Designing a minibinder for a Leptospira Panacea domain protein

The target is an antitoxin SocA-like Panacea domain-containing protein from Leptospira, possibly one domain of it: MQKYEAITIFLLEHISDLSQTKWNKLLFFVDGAAQSYLSQQITDLKYIKLPYGPVPFDYSNKIQSMHYNKIIKREAVNGSFDNKIFIKKTANYEDQLLNVKTEFIDSNQILIIQKVIEVFKTWTANLLSDFSHELDAWKIPKMYSDIDLNTLKNDNYLKKKYNEPNFGNLLIKQ

The starting design is a minibinder of 66 residues: MEEVLVILIDEDGLPSPMIRVPASRADAKAEEIVESVLRKDPGATIEIERAESEDGDRVIGVLVRR

Computed backbone of the complex, before any changes:
């Protein structure tokens, strides 16, 4: 199971209405927090600066791959000109969650994912987008360029959101 | 041959489609996308943005306004 798939299974434990738009932003914040606190993002995803916030490159293929491999259920709901896409649990979800928790042996990465969920689980995609615009990782590159997550390494807006220094002190230091 | 990236960005900020075309066809492709959006939603507000990435890639963004 790839890292972006494992994170998706963790998100579904706490978020019942997980649109692909919200999924895109939460992946960015998970990898951003991991880069900030652990000096290494959890996934190998690349993020691109777009007018409405950061988006993983190739996000649609990743959602379709997870659906095809029965990791999630991709559910389309009709919209005005694009169908809204939601990410849902499969019938095997509880077994998948157990496997991810046992295979995801890095306790610091789990703490990062849990913290991002704690902070953002009730936020709309629009609020997540607005907050991403306050971050140096979004501000610094030109529009339509790759985002360098290394620019989050001491971002005060991000640290304030995650209740520093208390959260940083919970992580196992290396 | 010089290429241009043409991107439709919906009201939720999702890029679909994202297409590289020859520069000579880039404006026509963007217009085709605009027409497709308006056919489905005639009241849509659409903004055209022209940009260049840090790597020098030319971009036409077709943005559906929030």
């Amino acid at each position: 199971m790839q890292k972006y798939e494992a994170i998706t299974i963790f998100l579904l434990e706490h978020i019942s209405d997980l649109s692909q738009t919200k999924w895109n932003k939460l992946l960015f914040f998970v990898d951003g927090a991991a880069q900030s606190y652990l000096s290494q993002q959890i996934t190998d995803l690349k993020y691109i600066k777009l007018p409405y916030g950061p988006v993983p490159f190739d996000y649609s293929n990743k959602i379709q791959s997870m659906h095809y491999n029965k990791i999630i259920k991709r559910e389309a709901v009709n919209g005005s000109f694009d169908n809204k896409i939601f990410i849902k649990k499969t019938a095997n979800y509880e077994d998948q969650l157990l496997n991810v928790k046992t295979e995801f042996i890095d306790s610091n990465q789990i703490l990062i994912i849990q913290k991002v969920i704690e902070v953002f689980k009730t936020w709309t995609a629009n609020l997540l987008s607005d907050f991403s615009h306050e971050l140096d990782a979004w501000k610094i590159p030109k529009m339509y360029s790759d985002i360098d997550l290394n620019t989050l390494k001491n971002d005060n807006y991000l640290k304030k959101k995650y209740n520093e220094p208390n959260f940083g002190n919970l992580l196992i230091k290396q | 041959m010089e290429e241009v990236l043409v991107i439709l960005i919906d009201e939720d900020g999702l890029p679909s489609p994202m297409i590289r075309v020859p520069a000579s066809r880039a404006d026509a492709k963007a217009e085709e996308i605009v027409e497709s959006v308006l056919r489905k939603d005639p009241g849509a507000t659409i903004e055209i943005e022209r940009a260049e990435s840090e790597d020098g890639d030319r971009v036409i963004g077709v943005l559906v306004r929030r």

The site consists largely of target loops. Binder strands lie against the target's Pro51, Tyr52 and Tyr144, while binder Glu54 meets the stretch from Pro141 to Ser145. A binder loop carrying Asp12, Leu14 and Pro15 reaches target Lys84, Gln20 and Tyr59, with target Phe81 and Asp82 nearby.

All structures and binding effects here are predicted by computation, and none is measured in a laboratory. Each variant is built on the best design so far, called the template, and compared with it.

What does M18P/G61A do to the starting design? Predicted binding is about the same, so the template stays. Binder Met18, in a loop, rests against target Phe57, and proline gives up that contact. In the fourth strand, alanine packs against target Tyr144, which glycine only grazes. A loss and a gain may cancel, or neither may matter much.

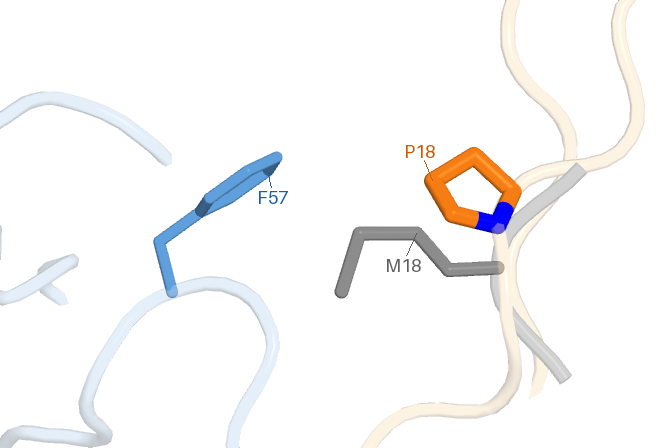
M18P near target Phe57, with the old side chain in gray, the new one in orange and target residues in blue. In every panel, a dashed line is a polar contact in that particular model; a bond that most other predictions lack is treated as absent in the text.

How does E11R/E52Q fare? The modelled interface improves greatly, and this becomes the template. The contacts do little to explain it. Before and after, binder loop position 11 only brushes target Tyr52 and Phe81, and strand position 52 only brushes target Lys142 and Met143. Removing negative charge from an acidic binder loop near target Asp82 may help, but the two edits cannot be credited separately.

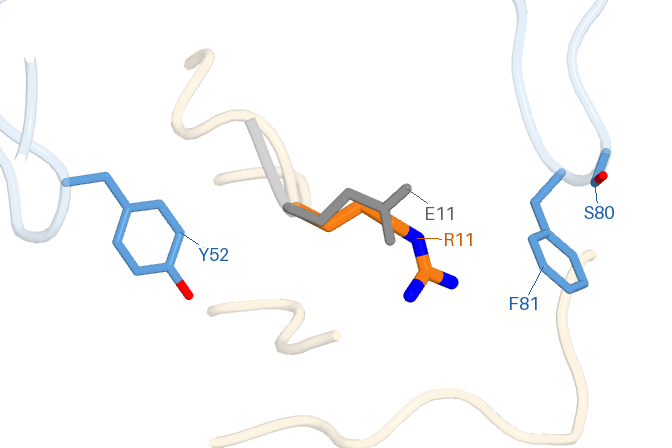
E11R beside target Tyr52, Ser80 and Phe81.

What happens with K40W/Q52E? The pair is predicted to weaken binding and is dropped. In the binder's helix, Lys40 skims target Phe81, whereas tryptophan leans on target Asn83. The restored Glu52 makes a backbone hydrogen bond to target Lys142. The binder also shifts, gaining some contacts but pulling its Leu14 off target Gln20 and Tyr59, perhaps to accommodate the bulky ring.

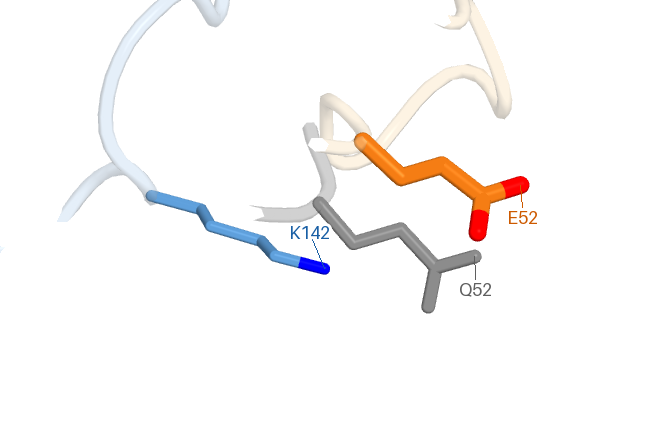
Q52E next to target Lys142.

What comes of two tyrosines, P15Y/E54Y? The modelled interface deteriorates sharply. In the template's loops, Pro15 nestles against target Leu50, Val55 and Tyr59, while Glu54 hydrogen-bonds to target Lys142 and Ser145. The variant cannot be placed reliably, so its contacts are unknown. Large rings could plausibly disrupt either close fit.

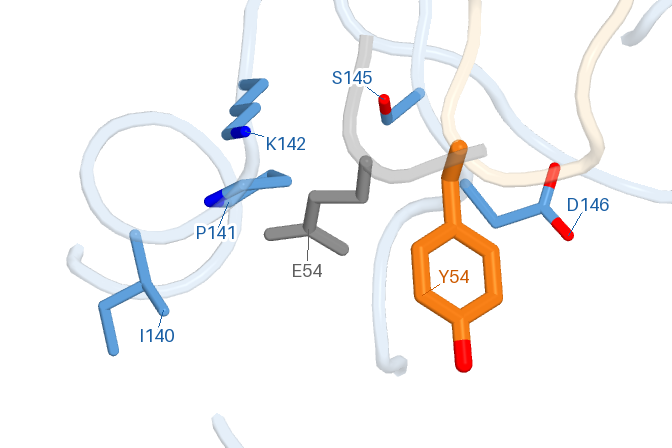
E54Y with target Pro141, Lys142 and Ser145.

And S53Y/V64F? This pair is predicted to weaken binding greatly, leaving no dependable bound arrangement. Binder Ser53, in the third strand, lightly touches the target from Lys142 to Ser145, and Val64, in the fourth, makes a backbone hydrogen bond to target Tyr52. An aromatic ring may crowd the first site or disturb the backbone at the second.

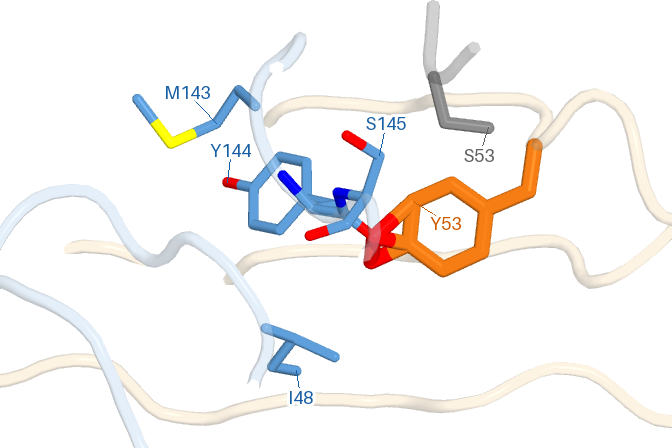
S53Y among target Ile48, Met143, Tyr144 and Ser145.

Does E49V/L63W change the picture? Yes, the modelled interface deteriorates severely. Both positions are in binder strands: Glu49 packs against target Tyr144 and hydrogen-bonds to it, and Leu63 sits on target Pro51. The variant's placement is uncertain, but a valine side chain cannot make that bond, and tryptophan may be too large for the leucine's space.

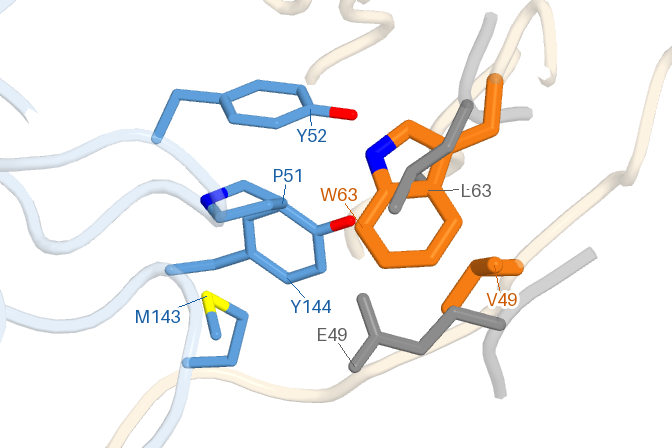
E49V/L63W with target Pro51, Tyr52, Met143 and Tyr144.

What about V64F/R65T, near the binder's C-terminus? It is predicted to weaken binding, and the template stands. Binder position 64 loses its backbone hydrogen bond to target Tyr52, while loop position 65 only grazes that tyrosine with either side chain. The binder shifts, forming other contacts as its Leu14 leaves target Gln20 and Tyr59. Those gains apparently fail to repay the losses.

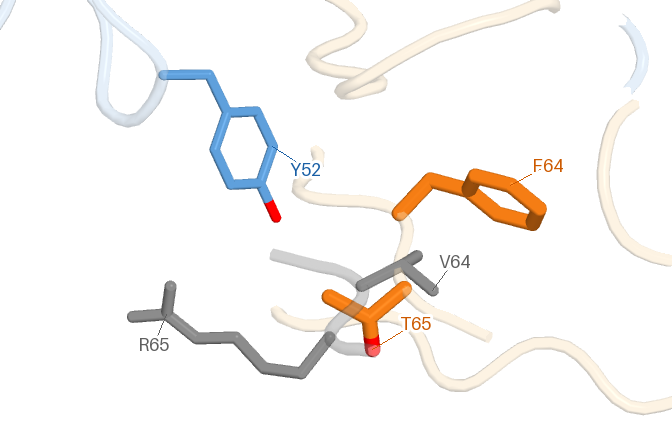
V64F/R65T beside target Tyr52.

How does the fourth strand take V59Y/L63F? A large weakening of binding is predicted, with no trustworthy position for the binder. Its Val59 normally rests on target Tyr144, and its Leu63 on target Pro51. Both replacements offer ample nonpolar surface, so size or shape is the likelier problem.

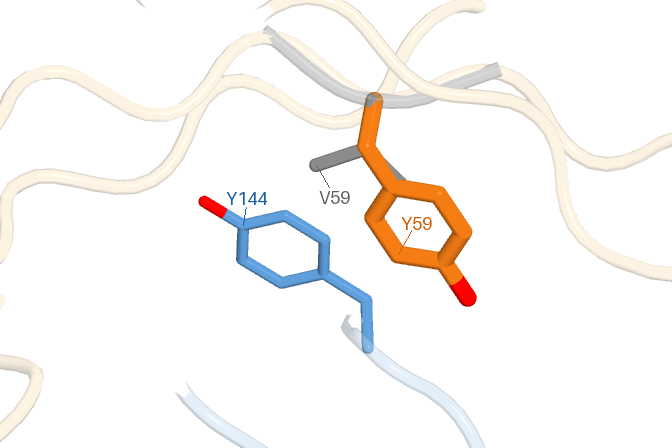
V59Y near target Tyr144, with the variant overlaid on the template's pose.

What is the effect of S53N/R65K? It is predicted to strengthen binding, and both edits enter the template. Where binder Ser53 makes only glancing contact, asparagine packs against target Tyr144 and Ser145 and hydrogen-bonds to the Tyr144 backbone. Binder position 65 hardly meets target Tyr52 as either arginine or lysine. The amide's extra reach is the more visible explanation, although no variant isolates it.

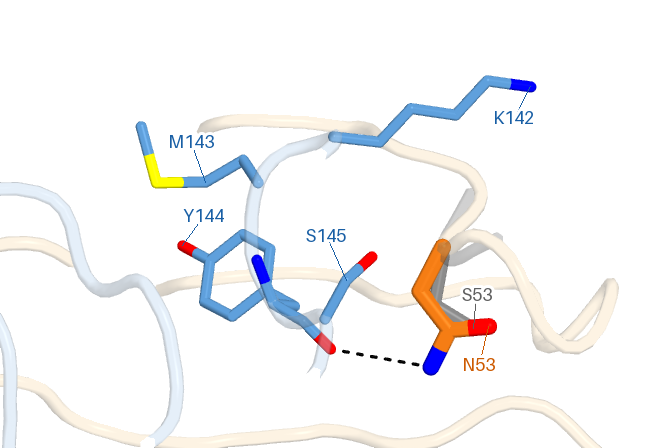
S53N alongside target Lys142, Met143, Tyr144 and Ser145.

Where does G13I/A51W lead? The modelled interface deteriorates greatly, and no clear binding mode emerges. Binder Gly13 lies in a loop, just touching target Leu50, Tyr52 and Val55, and Ala51 presses on target Tyr144 from the third strand. Isoleucine may restrict a turn that glycine allows, and tryptophan may not fit where a methyl group does.

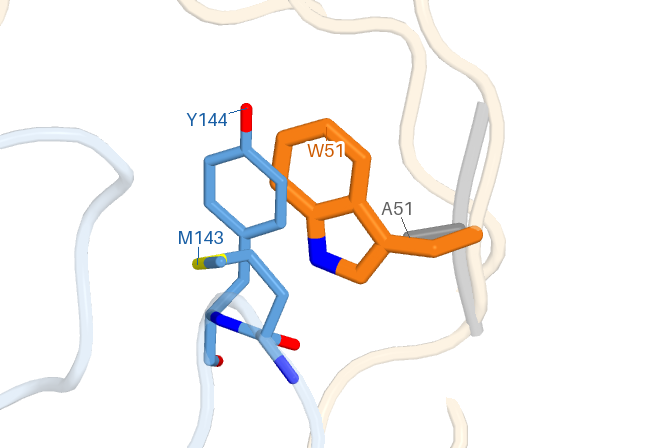
A51W near target Met143 and Tyr144, with the variant superimposed on the template's pose.

What follows from V59E/R66K? Binding is predicted to weaken sharply. In the template, Val59 packs against target Tyr144, and the terminal Arg66 lies on target Tyr52 while forming a salt bridge with Asp130. The new contacts cannot be read with confidence. Glutamate may put a charge into a nonpolar contact, and lysine, though still positive, lacks arginine's flat guanidinium group.

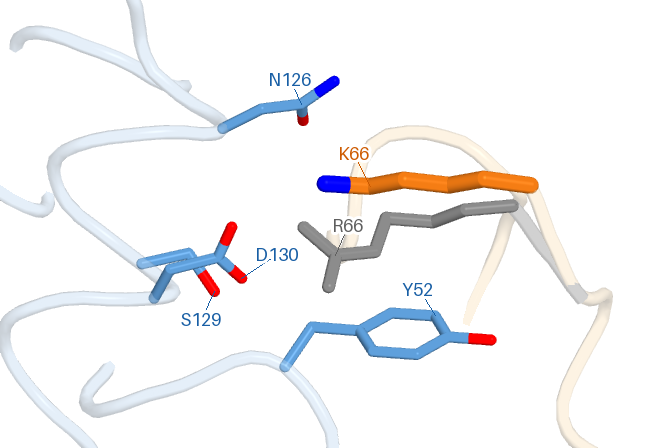
R66K with target Tyr52, Asn126, Ser129 and Asp130, the variant set onto the template's pose.

How do two glycines, D41G/R66G, compare? The modelled interface deteriorates by a wide margin. Binder loop residue 41 goes from packing against target Phe81 to scarcely reaching it, and residue 66 loses both target Tyr52 and the Asp130 salt bridge. Binder Arg11 now meets Phe81, which seems too little to offset the missing side chains and any added flexibility.

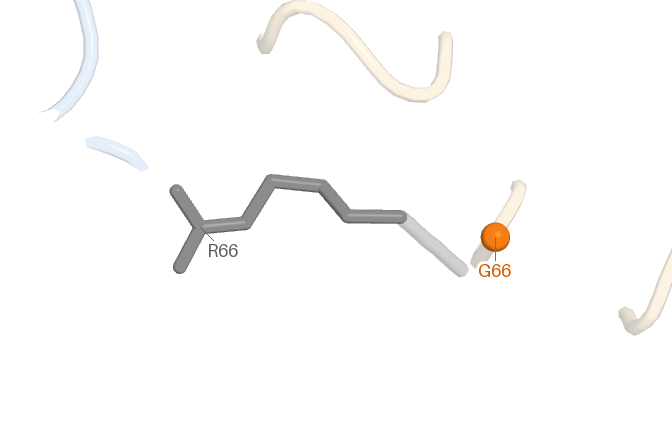
R66G with the template overlaid on the variant's pose and no target residue near enough to draw.

What does D12F/Q52E bring? The modelled interface improves, making this the new template. Binder Asp12 has a salt bridge with target Lys84 but also sits near the like charge of target Asp82. Phenylalanine packs against both, and its backbone hydrogen-bonds to target Thr21. Binder Arg11 now pairs with Asp82, binder Asp10 no longer sits close to it, and binder Leu14 and Met18 gain packing on target Thr21 and Tyr144, respectively. Since binder position 52 remains marginal, eased repulsion and better loop packing are the likelier causes.

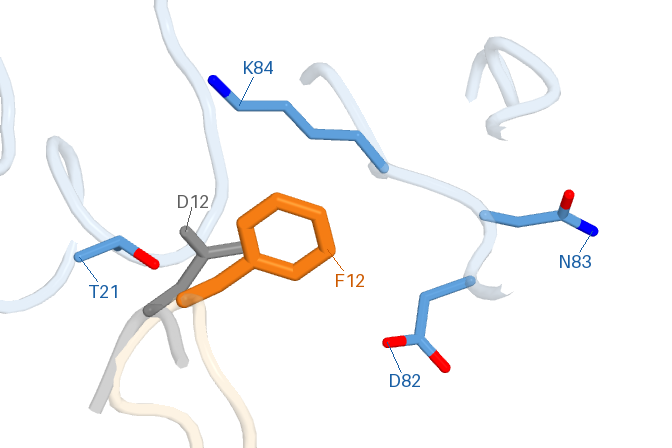
D12F among target Thr21, Asp82, Asn83 and Lys84.

And I9V/F12D? It is predicted to weaken binding and is not kept. In the binder's first strand, Ile9 spans target Leu50, Pro51 and Tyr52, but the shorter valine retains only Tyr52. Returning to Asp12 removes the ring's packing on target Asp82 and Lys84, and binder Arg11 loses its salt bridge. Either edit could contribute.

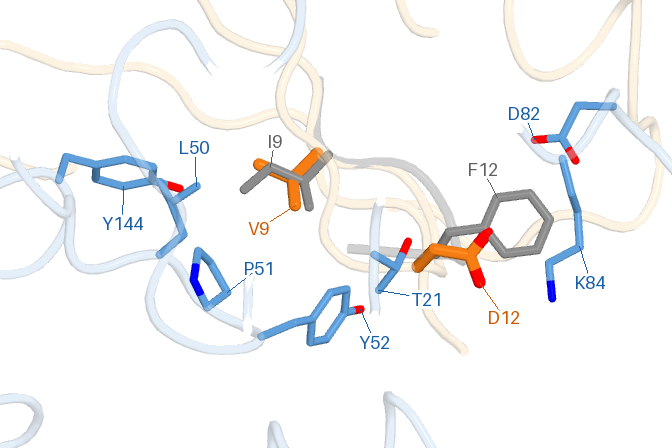
I9V/F12D with target Thr21, Leu50, Pro51, Tyr52, Asp82 and Lys84.

How does R11N/M18V turn out? The modelled interface deteriorates. Neutral asparagine cannot replace binder Arg11's salt bridge with target Asp82, and valine loses binder Met18's contact with target Tyr144. Both seem too short to reach the target steadily. Binder Leu14 also loses its packing on target Thr21, as does binder Asp41 on target Phe81.

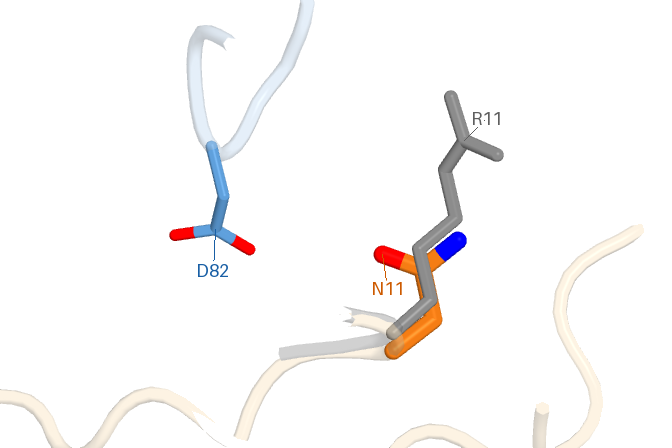
R11N near target Asp82.

What if two acidic residues are exchanged, as in E54D/D57E? Predicted binding is essentially unchanged, and the template is retained. Binder Asp54 preserves glutamate's contacts with target Lys142 and Ser145 and adds a hydrogen bond to the serine, with no evident benefit. Position 57, in the binder's fourth strand, has no lasting target contact either way.

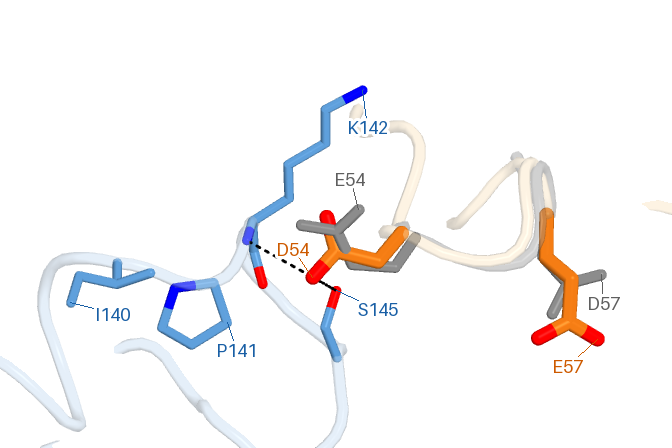
E54D/D57E with target Ile140, Pro141, Lys142 and Ser145.

What does N53Y/V64P do? It is predicted to weaken binding severely, and the binder's position becomes uncertain. Tyrosine removes the amide of binder Asn53, which bonds to the backbone of target Tyr144. Proline lacks a backbone NH and suits strands poorly, so it may break binder Val64's hydrogen bond to target Tyr52.

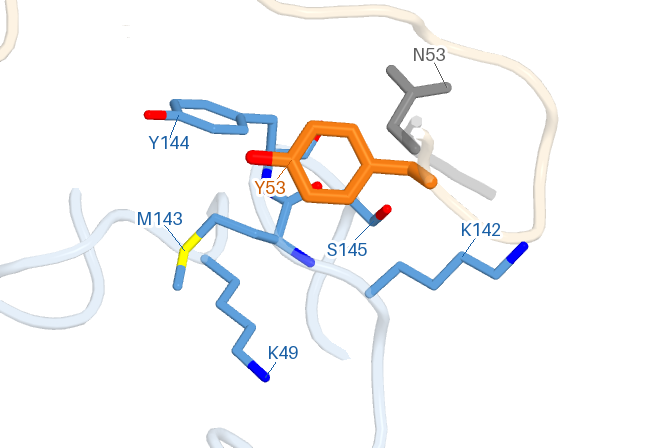
N53Y near target Lys49 and Lys142 through Ser145, with the variant placed on the template's pose.

How does the template respond to L14H/E49F? The modelled interface deteriorates greatly, with no reliable complex to inspect. Binder Leu14 normally fits against target Gln20, Thr21 and Tyr59, where a more polar, rigid histidine may sit badly. Phenylalanine, like valine before it, cannot supply binder Glu49's side-chain hydrogen bond to target Tyr144.

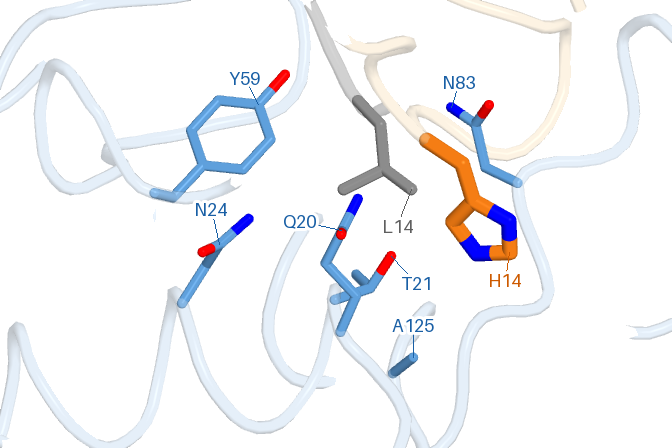
L14H among target Gln20, Thr21, Asn24 and Tyr59.

The best design overall is the template carrying E11R/D12F/S53N/R65K, which is predicted to bind far more strongly than the start: MEEVLVILIDRFGLPSPMIRVPASRADAKAEEIVESVLRKDPGATIEIERAENEDGDRVIGVLVKR

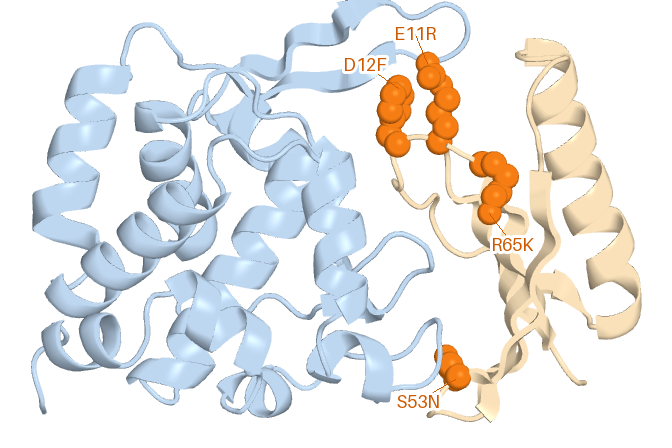
The final complex, with the target in pale blue, the binder in pale orange and side chains that differ from the start as orange spheres.

The predictions favor a binder that surrounds target Tyr144 with nonaromatic side chains: nonpolar Ile7, Met18, Ala51 and Val59, plus hydrogen-bonding Glu49 and Asn53. Beside them, either glutamate or aspartate at binder position 54 serves target Lys142 and Ser145. Along target Leu50 to Tyr52, they favor aliphatic packing from binder Ile9 and Leu63, an intact backbone hydrogen bond from Val64, and an Arg66 that also reaches target Asp130.

In the binder loop, the preferred arrangement is a positive Arg11 facing target Asp82, an uncharged Phe12 lying on target Asp82 and Lys84, and nonpolar Leu14 and Pro15 against target Tyr59. The predictions argue against adding large rings to the binder's contacting strands, crowding negative charge near target Asp82, or trimming away side chains that form its favored contacts. Because the edits come in pairs, each single-position preference remains an inference.